Mutations in a nanobody against a Polaromonas PEGA domain-containing protein

Target, the PEGA domain-containing protein from Polaromonas sp.: MKSRLKFFKNASVVFASFWFLSACGNGAYDGVACTTEARSSVDISVLDTLGLPLRDYEVIYQINQGAVQKTICSTSSPCAIDFEKAGAFSFTVSKSGFQSVTGEVTVSKDVCHVITQRVTLTLKAF

Starting nanobody, numbered sequentially like the target: EVQLVESGGGLVQAGGSLRLSCVASGITLLEGLNAWYRQPPGNERDWVATIFSTFKFYADSVKGRFTVSRDNAKNTLYLQMNSLEPEDTATYYCWDQDHKIWGQGTLVTVSS

The two are predicted to dock like this:
Amino acid sequence: MKSRLKFFKNASVVFASFWFLSACGNGAYDGVACTTEARSSVDISVLDTLGLPLRDYEVIYQINQGAVQKTICSTSSPCAIDFEKAGAFSFTVSKSGFQSVTGEVTVSKDVCHVITQRVTLTLKAF
Amino acid sequence: EVQLVESGGGLVQAGGSLRLSCVASGITLLEGLNAWYRQPPGNERDWVATIFSTFKFYADSVKGRFTVSRDNAKNTLYLQMNSLEPEDTATYYCWDQDHKIWGQGTLVTVSS
Repeated sequence: MKSRLKFFKNASVVFASFWFLSACGNGAYDGVACTTEARSSVDISVLDTLGLPLRDYEVIYQINQGAVQKTICSTSSPCAIDFEKAGAFSFTVSKSGFQSVTGEVTVSKDVCHVITQRVTLTLKAF
Repeated sequence: EVQLVESGGGLVQAGGSLRLSCVASGITLLEGLNAWYRQPPGNERDWVATIFSTFKFYADSVKGRFTVSRDNAKNTLYLQMNSLEPEDTATYYCWDQDHKIWGQGTLVTVSS
């Protein structure tokens, strides 16, 4: 018998959730009953100097000094920077007409999911 | 046809320098995210350096020795490699993230 379903954290839960449509109501925290939704690793809120949310910006980032990745953020809602990835995030927010801003945050995870980090940044126009 | 073509690889002694070029056709590299990767013999492809707009990023193993740059007029990405070490021996690949295109690679061999 193979008891090492290393997918308990991600893949196994995903397949099991396909069978448990609408069954997430009993004991969501009993150790192995994880929700199947992918959670963002970082939610970035980008504001101008008046505190108003900005849109149409890009975020380039690295996890643990790895390869640089890019996310395009088209709405004024908080922008998700990757999903279910833990590690030390470093990022740069760029928008035409504004000075770029950098930030860092460490994302950890529990037994089921990353613990989403919420970051607020302010861009200053040139 | 869209393609990236690397050149400038070759055999060099440790401590030497090489400059790699990656010429793009069918796409424009301007303002995009472009990167160099390398694949050592028998190993997985590893990230080396990235350029995005005016920002440049480097893997720890190459910081201070390698410089990435881009010539928009020539639609060409460059990697200047200085103080080469035998561990830099690999096939070097150019990457364009916006179009998700790899080049064919150019071999760099660093002898001791």

None of these binders has been made or assayed, and all structures and effects on binding are computed predictions.

Mutant 1. The starting nanobody, our first reference, has no reliably modelled position on the target, so its residues have no assignable contacts. What happens with Thr50 to Val and Phe52 to Thr in CDR2, together with Gln97 to Leu in CDR3? Prediction: The effect is negative. The mutant also lacks a dependable binding mode, leaving no contacts to explain the result and no way to single out one mutation.

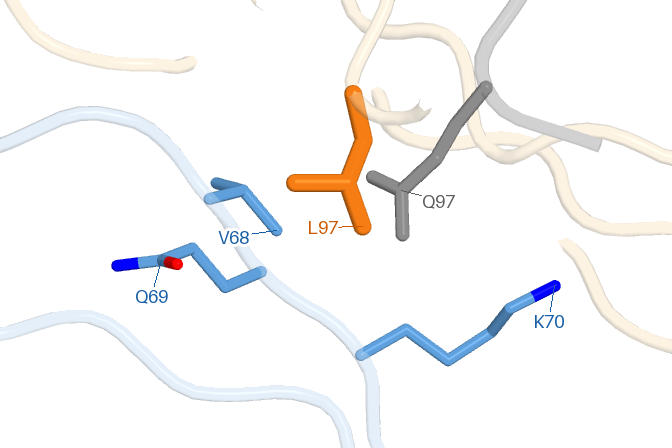
Gln97 to Leu near target Val68, Gln69 and Lys70, with the old side chain gray, the new one orange and target residues blue. Throughout, dashed lines are the polar contacts of just the one model drawn; only those that persist from model to model count as bonds in the text.

Mutant 2. Again from the starting sequence, what follows from Leu33 to Arg in CDR1, Phe52 to Arg in CDR2 and Asp98 to Leu in CDR3? Prediction: The combination is predicted to destabilize the complex. It makes the loops more positively charged, but the placement remains uncertain and the cause cannot be identified.

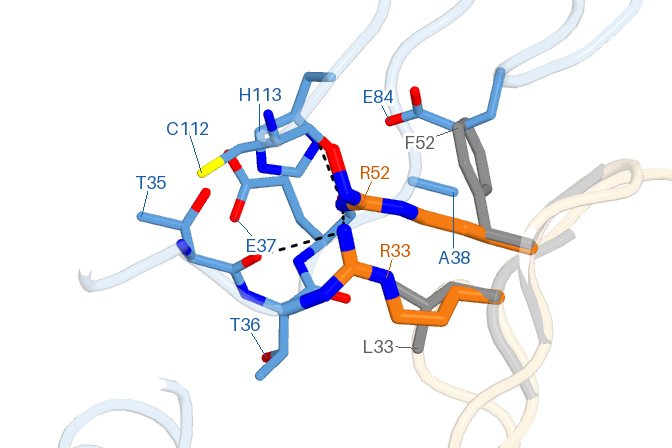
Leu33 to Arg and Phe52 to Arg, with the old binder laid onto the new pose, near target Thr35 to Ala38, Glu84, Cys112 and His113.

Mutant 3. Gln97 in CDR3 has no established partner. How does Gln97 to Phe fare alone? Prediction: The effect is positive, and this mutant becomes the reference. The nanobody now has a credible pose, with Phe97 resting against target Lys70. Lysine carries its charge on a long hydrocarbon stem, which plausibly makes a good surface for an aromatic ring.

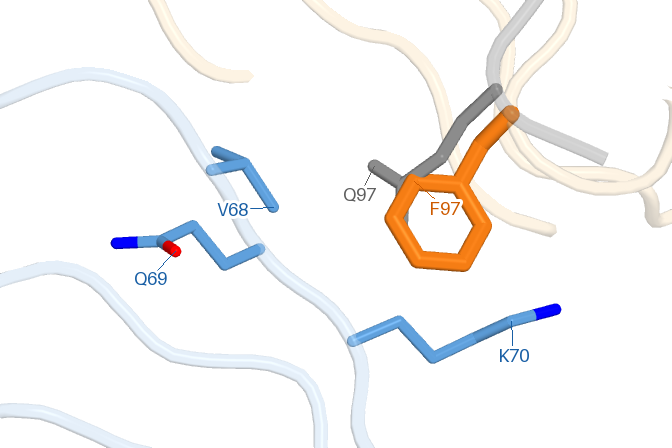
Gln97 to Phe beside target Val68, Gln69 and Lys70.

Mutant 4. In this reference, the neighboring Asp98 forms a salt bridge with target Lys70. What does Asp98 to Tyr do? Prediction: It is predicted to destabilize the complex strongly, and the pose becomes uncertain. Tyrosine is bulky and neutral, so the likely cost is the loss of a well-placed negative charge beside the lysine.

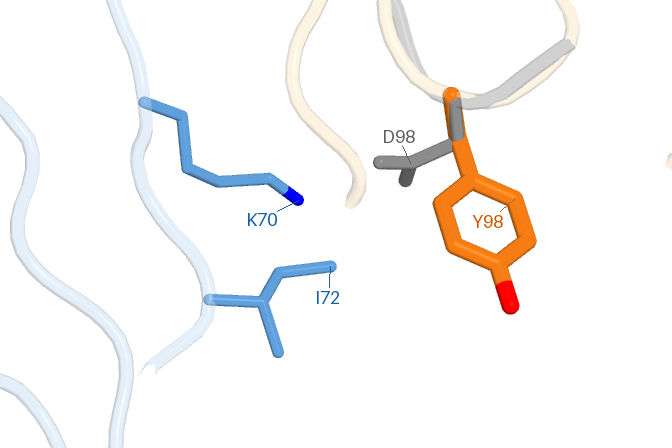
Asp98 to Tyr, laid onto the earlier design's pose, with target Lys70 and Ile72.

Mutant 5. Thr50 in CDR2 lies against Val68, in a loop of the target. What is the effect of Thr50 to Trp? Prediction: The effect is strongly negative, and no trustworthy pose remains. Threonine is compact and already reaches the valine, so a large indole probably crowds the spot and holds the surfaces apart.

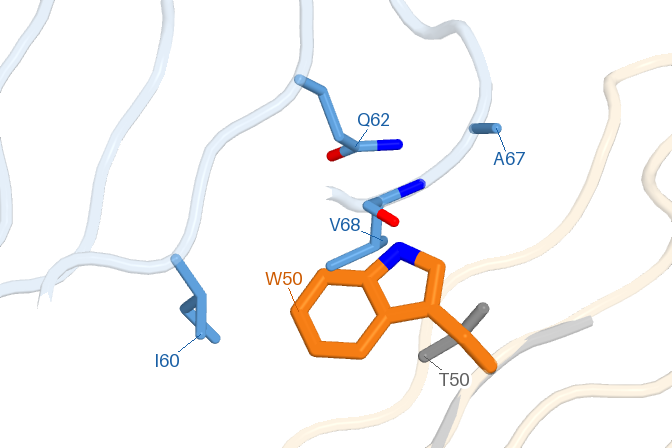
Thr50 to Trp, laid onto the earlier design's pose, with target Ile60, Gln62, Ala67 and Val68.

Mutant 6. Phe97 touches target Lys70. How does the complex respond to Phe97 to Leu? Prediction: A large destabilization is predicted, and the nanobody loses its defined placement. Hydrophobicity alone is evidently insufficient here. In this reference, branched leucine may fit against the lysine less well than a flat ring does.

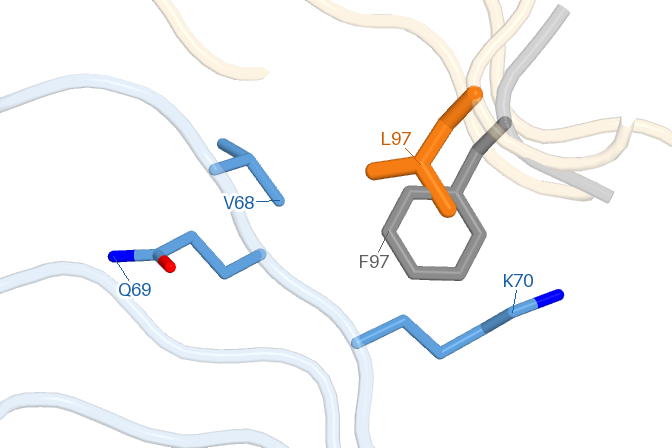
Phe97 to Leu near target Val68, Gln69 and Lys70.

Mutant 7. Phe55 in CDR2 sits against target Thr92 and Ser100. What comes of Phe55 to Leu? Prediction: This mutation is predicted to stabilize the complex and is carried into the new reference. Leu55 only grazes target Ile60 and Thr92, and the binder's Phe52 loses its contact with target Ser94. These lighter contacts do not explain the gain, though a smaller side chain may let the loop settle more comfortably.

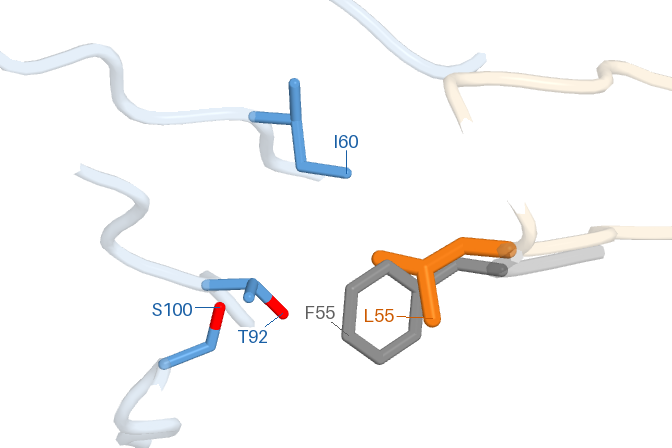
Phe55 to Leu with target Ile60, Thr92 and Ser100.

Mutant 8. Phe52 in CDR2 contacts Ile60 and Lys70, both in target strands. Where does Phe52 to Gln lead? Prediction: The effect is large and negative, with no reliable pose for the mutant. Flexible, polar glutamine probably cannot replace the broad ring face that covers the isoleucine and the lysine.

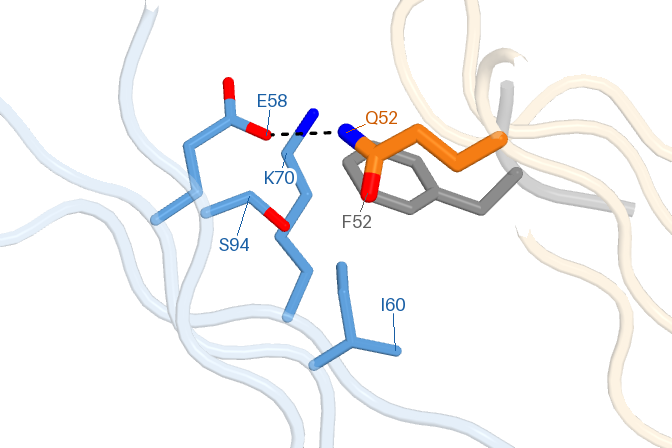
Phe52 to Gln with target Glu58, Ile60, Lys70 and Ser94.

Mutant 9. Leu55 brushes target Ile60 and Thr92, Phe57 in CDR2 lies on target Ile60, Gln62 and Val68, and Asp98 pairs with target Lys70. What if Leu55 to Lys, Phe57 to Glu and Asp98 to Gly are made together? Prediction: The set is predicted to destabilize the complex greatly, leaving its arrangement unresolved. It brings charges toward a largely nonpolar patch and removes the acid of the salt bridge. Either could hurt, and their shares cannot be separated.

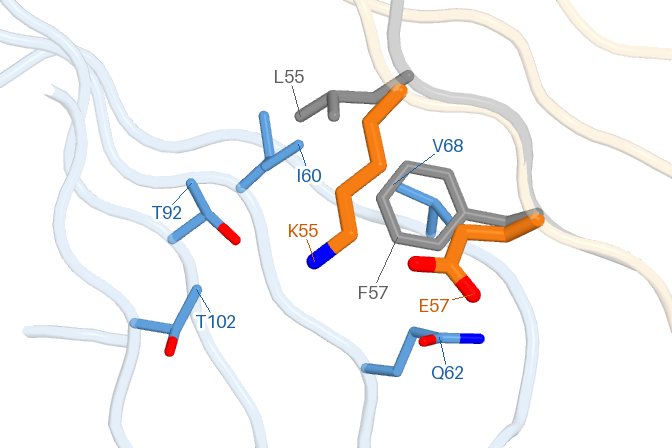
Phe57 to Glu and Leu55 to Lys, laid onto the earlier design's pose, with target Ile60, Gln62, Val68, Thr92 and Thr102.

Mutant 10. The reference keeps Phe57 against target Ile60, Gln62 and Val68. What does Phe57 to Tyr, which adds a hydroxyl, do there? Prediction: The effect is sharply negative, and the pose is no longer dependable. The hydroxyl may lack room, or may be shielded from water without finding a hydrogen-bond partner.

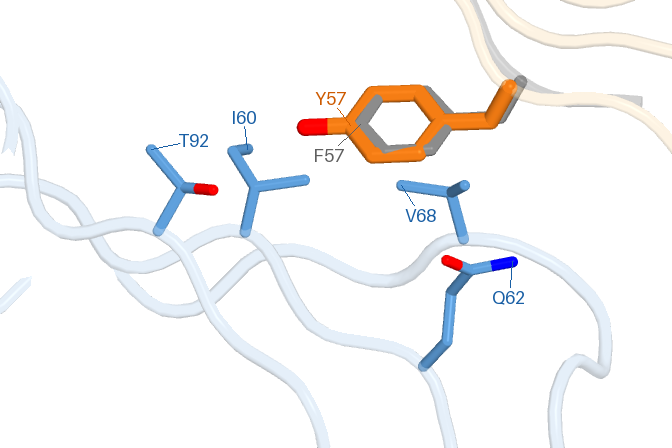
Phe57 to Tyr with target Ile60, Gln62, Val68 and Thr92.

Mutant 11. Phe52 rests on target Ile60 and Lys70. What does the same substitution do here, as Phe52 to Tyr? Prediction: It is predicted to stabilize the complex substantially, and the mutant becomes the reference. Tyr52 stays on Ile60 and forms a hydrogen bond to target Glu58, although the Lys70 contact drops away. The ring probably preserves the nonpolar packing that glutamine could not supply, while this hydroxyl has an acceptor within reach.

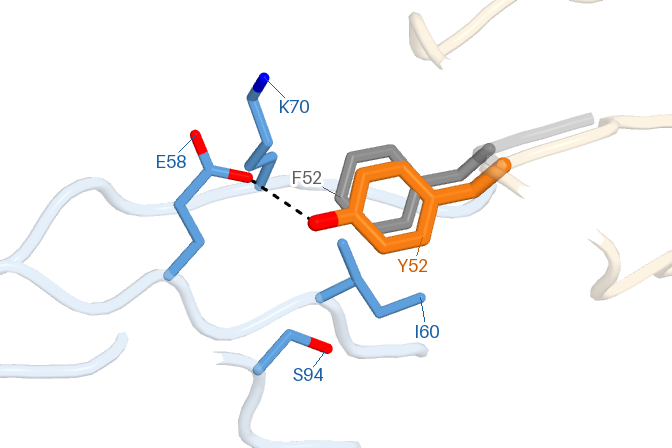
Phe52 to Tyr with target Glu58, Ile60, Lys70 and Ser94.

Mutant 12. Phe57 still contacts target Ile60, Gln62 and Val68. How does Phe57 to Ile compare? Prediction: The effect is strongly negative, and the nanobody cannot be placed with confidence. Isoleucine is nonpolar but shorter and branched near the backbone, so it probably cannot span the patch. Taken with the tyrosine result, this suggests a site closely matched to phenylalanine.

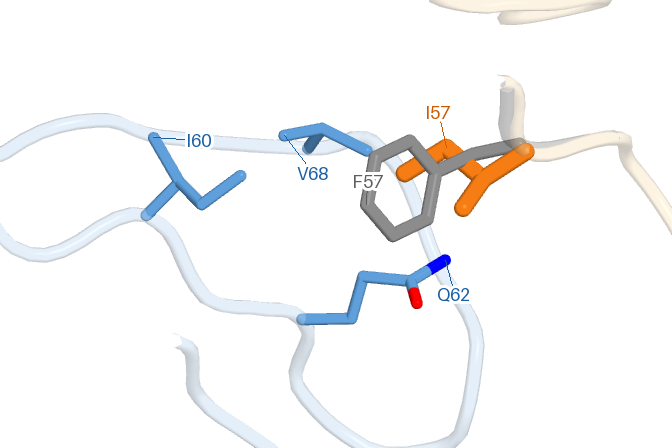
Phe57 to Ile, laid onto the earlier design's pose, with target Ile60, Gln62 and Val68.

Mutant 13. Asn34 in CDR1 has no persistent contact with the target. What is the effect of Asn34 to Val? Prediction: The effect is roughly neutral, and the reference keeps Asn34. Valine makes no lasting contact either, which would explain why exchanging a polar side chain for a nonpolar one matters so little.

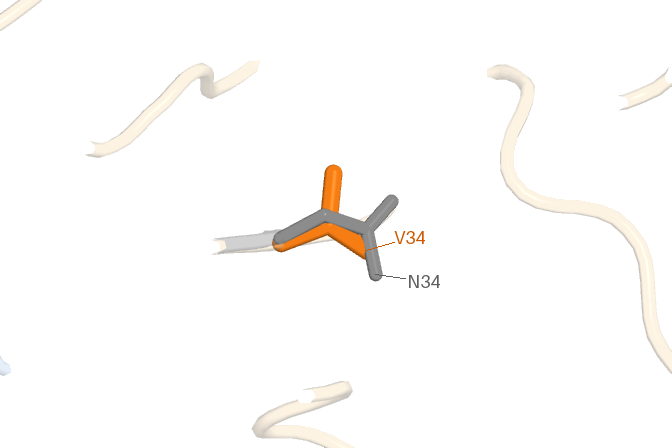
Asn34 to Val, with no target residue close enough to be drawn.

Mutant 14. Asp98 makes its salt bridge to target Lys70. What results from Asp98 to Glu, which keeps the charge and adds a methylene? Prediction: The complex is predicted to be greatly destabilized. Glu98 holds no consistent contact with the target. The longer side chain probably puts its carboxylate in the wrong place, so this site appears to need aspartate's reach as well as its charge.

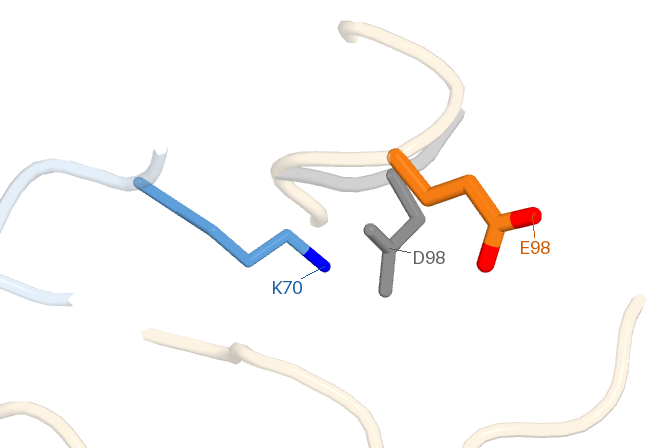
Asp98 to Glu with target Lys70.

Mutant 15. Phe97 leans on target Lys70. What happens with Phe97 to Glu? Prediction: Stability is predicted to be essentially unchanged, and Phe97 is retained. Glu97 makes only a glancing contact with the lysine, so the contacts do not account for the tolerance. Attraction between opposite charges may offset the lost packing, which leucine could not offer. The reference has also gained Leu55 and Tyr52 since leucine was tried, and may now depend less on this position.

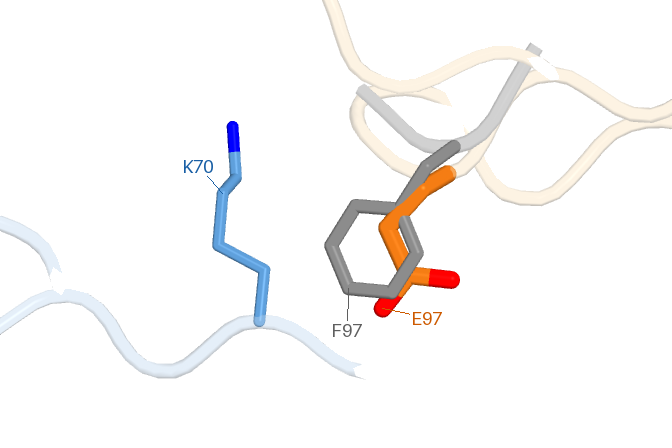
Phe97 to Glu with target Lys70.

Mutant 16. Leu30 and Gly32 in CDR1 and Ser53 in CDR2 have no sustained target contacts. What is the joint effect of Leu30 to Glu, Gly32 to Asp and Ser53 to Lys? Prediction: The effect is positive, and all three mutations are kept. Lys53 forms a salt bridge with target Glu58, while Glu30 and Asp32 find no steady partner. Tyr52 gains packing against target Glu58 and Lys70, and Phe97 against target Gln69. Meanwhile, Leu33 loses contact with target Lys70, and Phe57 with target Gln62. The salt bridge is a plausible contributor, but no mutant isolates it.

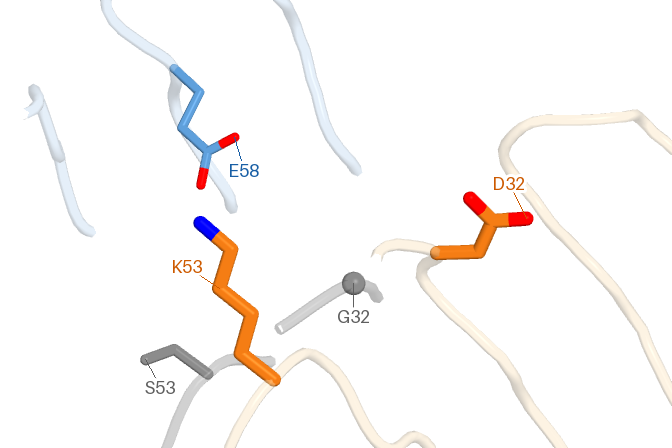
Ser53 to Lys and Gly32 to Asp with target Glu58.

Mutant 16 is the best design overall. It carries Gln97 to Phe, Phe55 to Leu, Phe52 to Tyr, Leu30 to Glu, Gly32 to Asp and Ser53 to Lys. Its interface is modelled with confidence, and it is predicted to form a far more stable complex than the starting nanobody.

Final sequence: EVQLVESGGGLVQAGGSLRLSCVASGITLEEDLNAWYRQPPGNERDWVATIYKTLKFYADSVKGRFTVSRDNAKNTLYLQMNSLEPEDTATYYCWDFDHKIWGQGTLVTVSS

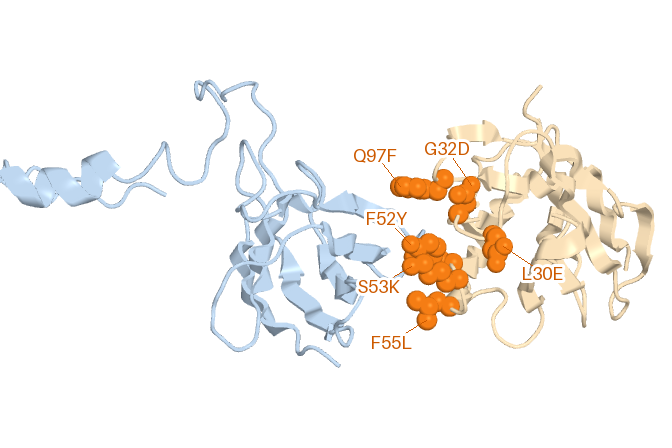
The whole final complex, with the target pale blue, the binder pale orange and side chains that differ from the start as orange spheres.

The predictions favor a binder that covers the target's nonpolar Ile60 and Val68 and pairs with the charges of Glu58 and Lys70. Binder Phe57 spans the nonpolar pair. Leu33 and compact Thr50 also meet Val68, and framework Trp47 lies along the target loop from Gly66 to Val68, although Trp47 was never varied and Leu33 never alone. Position 52 favors tyrosine, whose ring packs against the target strands while its hydroxyl can bond to Glu58. Lys53 offers that same glutamate a positive charge, though its benefit is predicted only in combination. At target Lys70, the preferred partners are a short acid, Asp98, and the ring of Phe97, for which glutamate does about as well once Leu55 and Tyr52 are present. Position 55 favors leucine over phenylalanine despite making little contact.

The predictions argue against a bulky tryptophan at binder position 50, loss of the ring at 52, a hydroxyl or a branched aliphatic side chain at 57, leucine at 97, and either a longer acid or a neutral aromatic at 98. Similar chemistry is not enough on this surface: the favored side chains also have the length and shape to meet their particular partners.